Reshaping a nanobody against a Cephalotus cystatin

The target is a cystatin domain-containing protein from Cephalotus follicularis.

Target sequence: MDKEATVGLLWLENRSPSPSSTSSYEYEEDISKSDDEYMELYNKQVEESDGFDVDLFPDFHFGYVGGIHPMVRLLEDKELLTKVEECAATALDKYNKDNETDLVLVKVLKANSSVVSGIDYYITFEVKDANGGADAETRVFQAEVWRTISEGDEVILCRPKKQ

Starting nanobody, numbered sequentially along its chain: DVQLVESGGGSVQAGGSLRLSCAASGRTYLIISMAWFRQAPGKEREFVVAILRYSGITSYADSVKGRFTISVDNAKDTVYLQMNSLKPEDTAVYYCAAKAISPGTGEETEYWGLGTQVTVSS

Backbone model:
Amino acid sequence: MDKEATVGLLWLENRSPSPSSTSSYEYEEDISKSDDEYMELYNKQVEESDGFDVDLFPDFHFGYVGGIHPMVRLLEDKELLTKVEECAATALDKYNKDNETDLVLVKVLKANSSVVSGIDYYITFEVKDANGGADAETRVFQAEVWRTISEGDEVILCRPKKQ
Amino acid sequence: DVQLVESGGGSVQAGGSLRLSCAASGRTYLIISMAWFRQAPGKEREFVVAILRYSGITSYADSVKGRFTISVDNAKDTVYLQMNSLKPEDTAVYYCAAKAISPGTGEETEYWGLGTQVTVSS
């Protein structure tokens, strides 16, 4: 019902029309939402998406407090991307064994992380049937993988992304 | 330190289609949401659509639901507005906007493009 509430909350306030509003400029949102309102939206996103679809919210301290947060530069950081790809591949291997499938990782689309004893990754990635060849359609999968301090990987879940 | 450049505007007959683009540059990783607004002559600027960068959640103004679609190409830091079944009432300057979080403080900052004209004739 209110999956669009966050967009409305971020962009609700309109300014009166004026000559200054027709140019490129910085505009501060001084009547920003309180920390409590952003925390509520965060908790709702986590609950509704099982942690896979979470935004960064205004107020840096809220986003830093050890919750689940987007890995904003994942696709630009080769070392980090490789680690996340390894976790996704591990989860997909388990899925294949459990479901008697032969899916292969195509690419990581995005990931969220949380610092625990190690790092808990929430990975969204594309797969395809290994037997489908180059023309096989890709599917989107989600996996939660906990990489422990000793760098062992524990697959918490791996599943097709719901519509 | 974020710049937005719109393109794709033009003239089209009613019932036609246009695709607007908004290319972001600079410290684009700070952006948390992007939006389109429009302003017709003599009217206040109005919200058209926005998208949340990481969840992908969108919200459309009632007047454009079913006709307009926002999408994003994260590799190019570009958002698109596909406008179908255009009406004369859609005639306006269309502005791309981005909401970003300032590093270190968490404060919101808005960035705006210069706009691109869309004209829909009967």

All structures and changes in binding described here are computed, not measured.

Trial 1. Given S55F and K99F, the variant is expected to bind less well than the starting design, which serves as the template. In the template, the binder's Ser55 in CDR2 hydrogen-bonds to target Asp55, while its Lys99 in CDR3 bonds to the backbone of target Leu10 and lies against Trp11. Phenylalanine side chains cannot form such bonds, which may be why the variant finds no reliable pose.

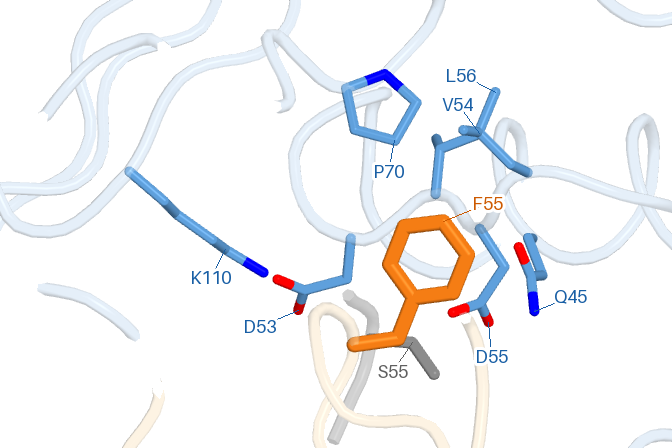
S55F, overlaid on the template's pose near target Asp53, Val54 and Asp55, with the old side chain gray, the new one orange and target residues blue. Only one of the repeated predictions is pictured each time, with dashes for its possible hydrogen bonds; the text follows the consensus of the predictions, so the two can differ.

Trial 2. All told, the A35L and E108Q variant is predicted to bind more weakly. The binder's Ala35 originally touches target Trp11, and its Glu108 rests on target Pro58. The variant cannot be placed with confidence. Leucine may crowd the tryptophan, although either replacement could be responsible.

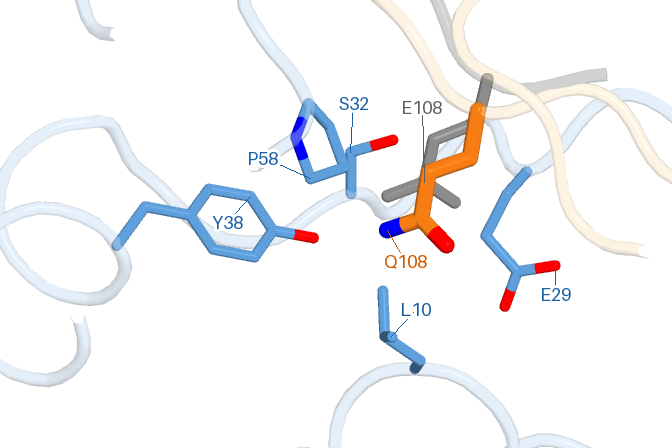
E108Q, overlaid on the template's pose near target Tyr38 and Pro58.

Trial 3. The bottom line on Y54V and S55G is poorer predicted binding. The template's Tyr54 lies against target Asp55, Pro70 and Val72. Valine offers much less surface, and glycine removes the neighboring serine's hydroxyl. Both could loosen CDR2, but the new contacts are uncertain.

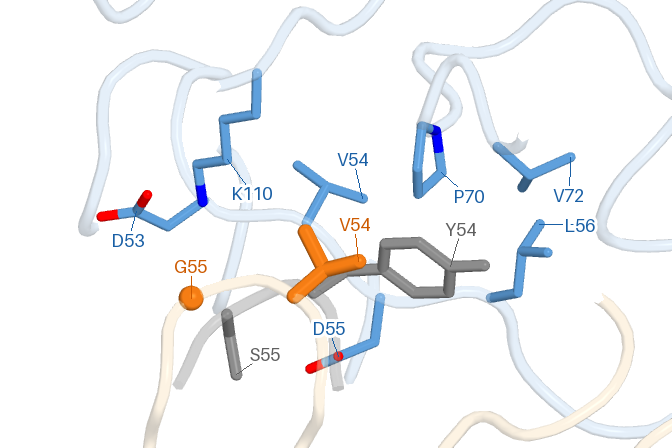
Y54V and S55G, overlaid on the template's pose near target Asp55, Pro70 and Val72.

Trial 4. Given L52F and Y111V, the variant is expected to surpass the template. The binder's Leu52 touches target Val7 and Asp55; Phe52 keeps both and adds Thr6, Leu10 and Trp11. The pose shifts, and the binder's Tyr29 leaves target Arg73. Position 111 makes no lasting contact before or after, so the likelier explanation is that the larger ring covers more of a hydrophobic target helix. Both replacements enter the template.

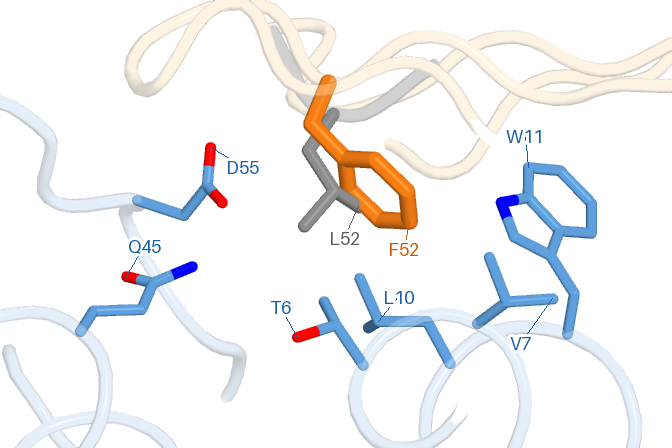
L52F beside target Thr6, Val7, Leu10, Trp11 and Asp55.

Trial 5. Overall, the A97S and G106F variant is modelled as a weaker binder. The template's Ala97 touches target Trp11, and its Gly106 shares a backbone hydrogen bond with target Asp59. No dependable pose emerges. Serine may be too polar beside the ring, or phenylalanine may restrict a loop shape that glycine allows.

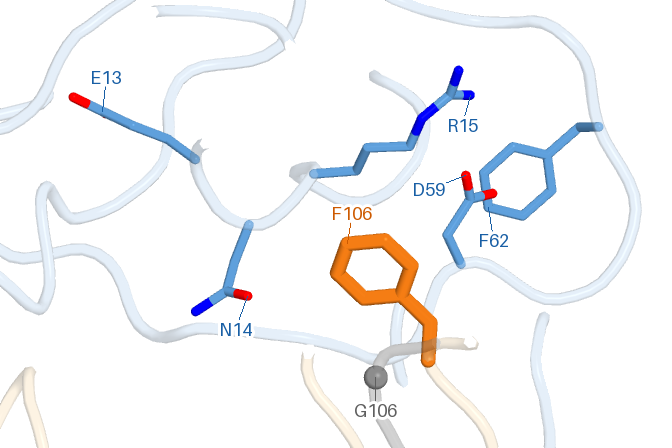
G106F near target Arg15, Asp59 and Phe62.

Trial 6. For L30S and S55D, the bottom line is much poorer predicted binding. The binder's Leu30 only grazes target Leu56 and Val72, whereas its Ser55 sits against target Asp53 and Asp55. Another carboxylate there would plausibly be repelled, though the variant's placement is too uncertain to confirm this.

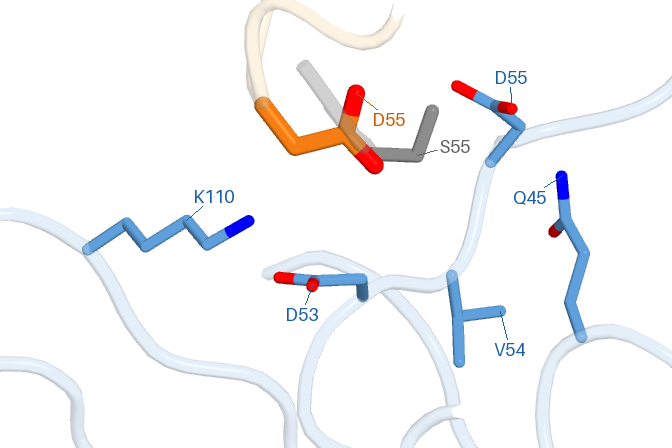
S55D, overlaid on the template's pose near target Asp53 and Asp55.

Trial 7. Given L30S and G104L, the variant is expected to fall short of the template. The binder's Leu30 and Gly104 make only glancing contacts, the latter with target Phe62, and neither new residue holds onto the target. Elsewhere, the binder's Ile101 trades target Leu56 for Tyr38, and its Ile32 and Glu108 lose target Pro58. Peripheral replacements can apparently disturb packing some distance away.

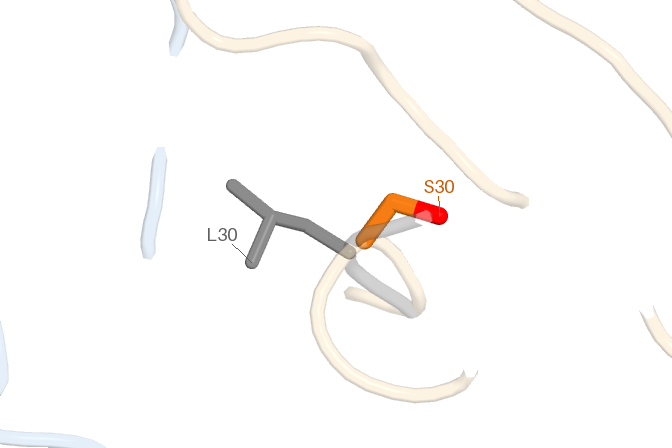
L30S, with the template overlaid on the new pose and no target residue near enough to draw.

Trial 8. All told, the P103A and G106L variant is computed to bind more weakly. The binder's Pro103 brushes target Phe62, while alanine makes no stable contact. Its Leu106 reaches Phe62 but lacks glycine's backbone bond to target Asp59. Both trials replacing Gly106 lose ground, suggesting that the loop's shape matters more here than added hydrophobic surface.

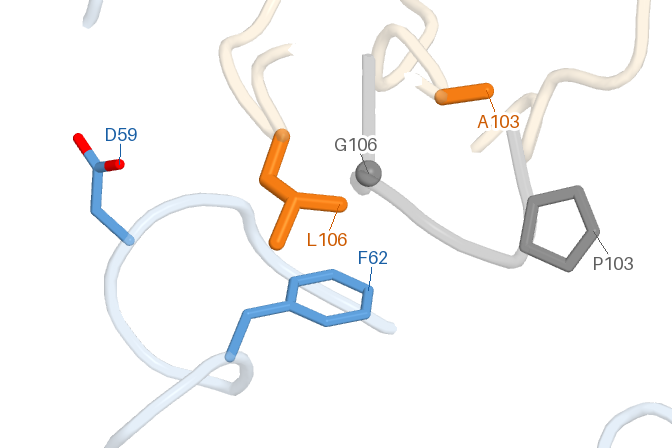
G106L and P103A near target Asp59 and Phe62.

Trial 9. The verdict on S33L and S55I is far poorer predicted binding. The binder's Ser33 hydrogen-bonds to target Trp11, as its Ser55 does to target Asp55. Exchanging both hydroxyls for bulky hydrocarbons probably costs bonds and adds crowding, and no convincing pose remains.

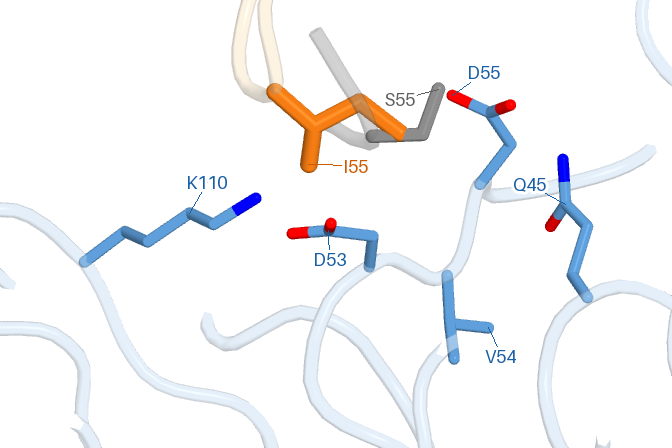
S55I, overlaid on the template's pose near target Asp53, Val54 and Asp55.

Trial 10. Given F52M and T105I, the variant is expected to roughly equal the template. The binder's Met52 retains target Thr6, Leu10 and Asp55 but loses Val7 and Trp11. Its Ile105 gives up threonine's faint contacts with target Asp59 and Phe62. A long, flexible hydrophobic side chain thus seems able to stand in for the ring. The template stays unchanged.

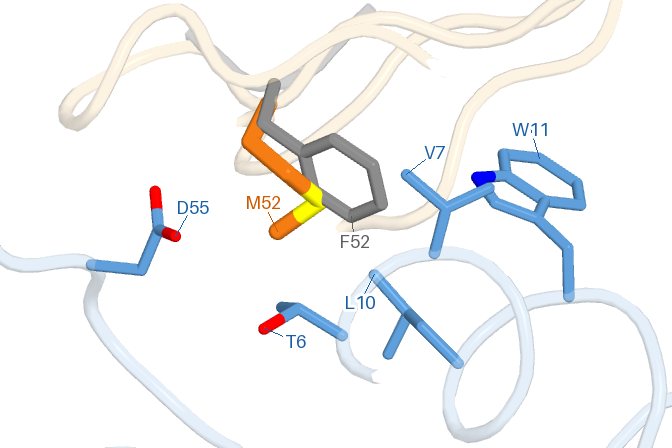
F52M beside target Thr6, Val7, Leu10, Trp11 and Asp55.

Trial 11. On balance, the T105L and E108Q variant is predicted to bind more weakly. The template's Thr105 is marginal to the interface, and its Glu108 lies on target Pro58. E108Q now appears in two weaker variants, which casts suspicion on glutamine, but without a trustworthy pose the contacts offer no explanation.

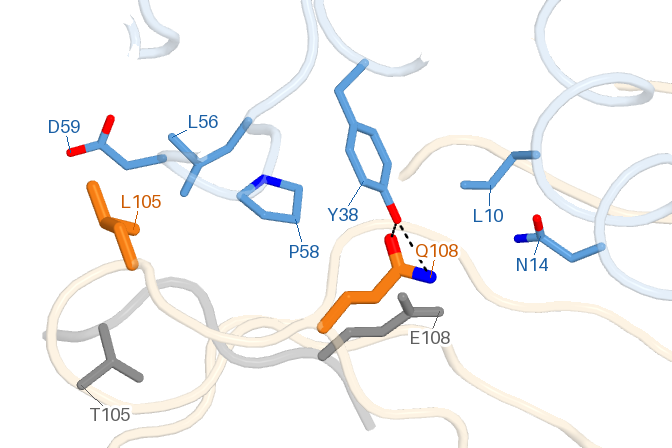
E108Q and T105L near target Tyr38, Pro58 and Asp59.

Trial 12. The bottom line on T58L and E110F is much poorer modelled binding. The binder's Thr58 scarcely reaches target Lys3, but its Glu110 rests on target Trp11 and forms a salt bridge with Arg15. Phenylalanine cannot preserve that charge pairing, a plausible reason why the variant has no well-defined pose.

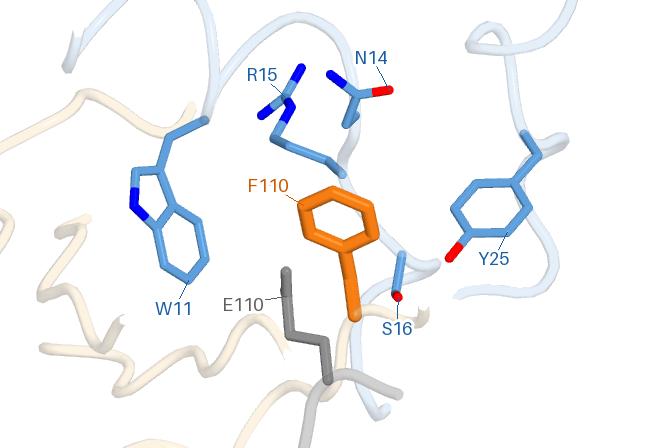
E110F near target Trp11, Arg15 and Tyr25.

Trial 13. Given A98V and E108M, the variant is expected to outdo the template. Binder position 98 only skims target Trp11 either way. Met108 keeps glutamate's contact with target Pro58, adds Tyr38 and Asp30, and forms a backbone hydrogen bond with Asp30. Uncharged methionine probably suits these two rings and the nearby acid better than glutamate does; the glutamine variants hint that removing the charge is not enough.

The pose shifts, bringing the binder's Ile101, Trp112 and Leu114 onto target Phe57, Pro19 and Ser24, respectively. Its Ile32 loses target Pro58, and its Tyr54 loses target Leu56. Both replacements join the template.

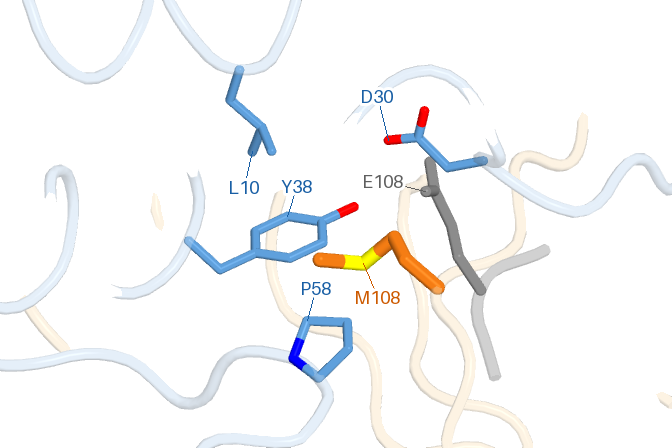
E108M near target Asp30, Tyr38 and Pro58, with the earlier binder overlaid on the new pose.

Trial 14. All told, the S55T and I57P variant is predicted to bind far more weakly. The binder's Ser55 fits against target Asp53 and Val54 while bonding to Asp55, and its Ile57 touches target Lys3 and Gln45. The new arrangement is unresolved. Threonine keeps a hydroxyl, but its extra methyl may not fit, or proline may distort CDR2.

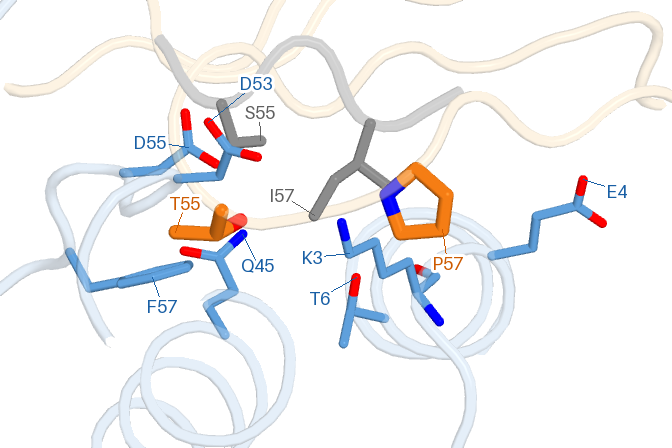
S55T and I57P, overlaid on the template's pose near target Lys3, Gln45, Asp53 and Asp55.

Trial 15. The verdict on I101L and T109G is improved predicted binding. The binder's Ile101 touches target Leu56 and Phe57, whereas Leu101 covers Phe57 and Pro58. Its Thr109 rests on target Glu28, whereas Gly109 makes a backbone hydrogen bond to target Tyr27. The backbones of binder Ala100, Ser102 and Glu107 also gain bonds to Tyr27, so glycine may give CDR3 room to close around that tyrosine. These gains seem to outweigh the packing lost by binder Phe47, Tyr54 and Trp112 against target Leu12, Asp55 and Pro19, respectively. Both replacements are kept.

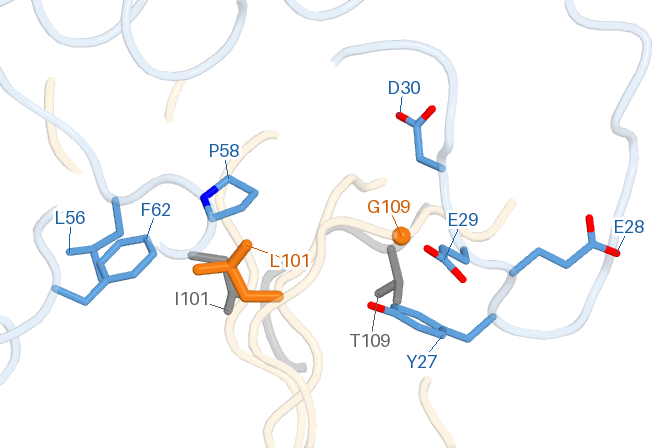
I101L and T109G near target Tyr27, Glu28, Leu56 and Pro58.

The best design carries L52F, A98V, I101L, E108M, T109G and Y111V. It is predicted to bind far better than the starting nanobody, with moderate confidence in its modelled interface.

Final sequence: DVQLVESGGGSVQAGGSLRLSCAASGRTYLIISMAWFRQAPGKEREFVVAIFRYSGITSYADSVKGRFTISVDNAKDTVYLQMNSLKPEDTAVYYCAVKALSPGTGEMGEVWGLGTQVTVSS

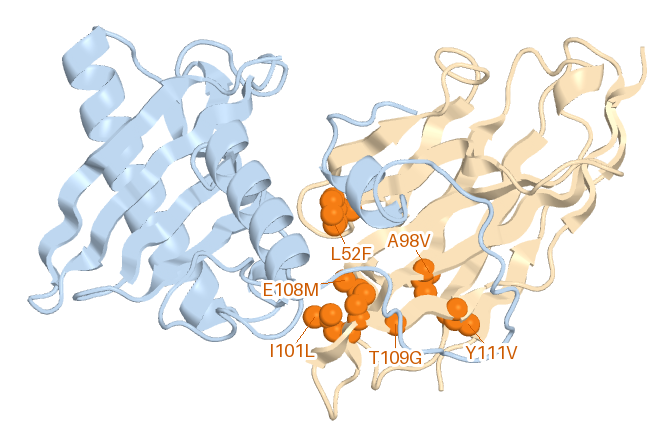
The whole final complex, with the target pale blue, the binder pale orange and side chains that differ from the start as orange spheres.

For this target, the predictions favor a binder that surrounds target Trp11 with small Ser33, Ala35, Ala50 and Ala97, aromatic Phe37 and Phe47, and the long chain of Lys99, which also pairs with target Asp30. In CDR2, they favor phenylalanine or methionine at 52 against the target helix, Tyr54 over target Pro70 and Val72, and a small, hydrogen-bonding serine at 55 beside the target's aspartates. In CDR3, they favor hydrophobic Leu101 and Met108 around target Pro58, with Gly109 in a loop whose backbone engages target Tyr27.

Because the replacements come in pairs, each individual preference remains an inference. Within that limit, the predictions argue against replacing the binder's Ser55, enlarging its small residues around target Trp11, adding bulk at its Gly106, or placing glutamine at binder position 108 or phenylalanine at 110.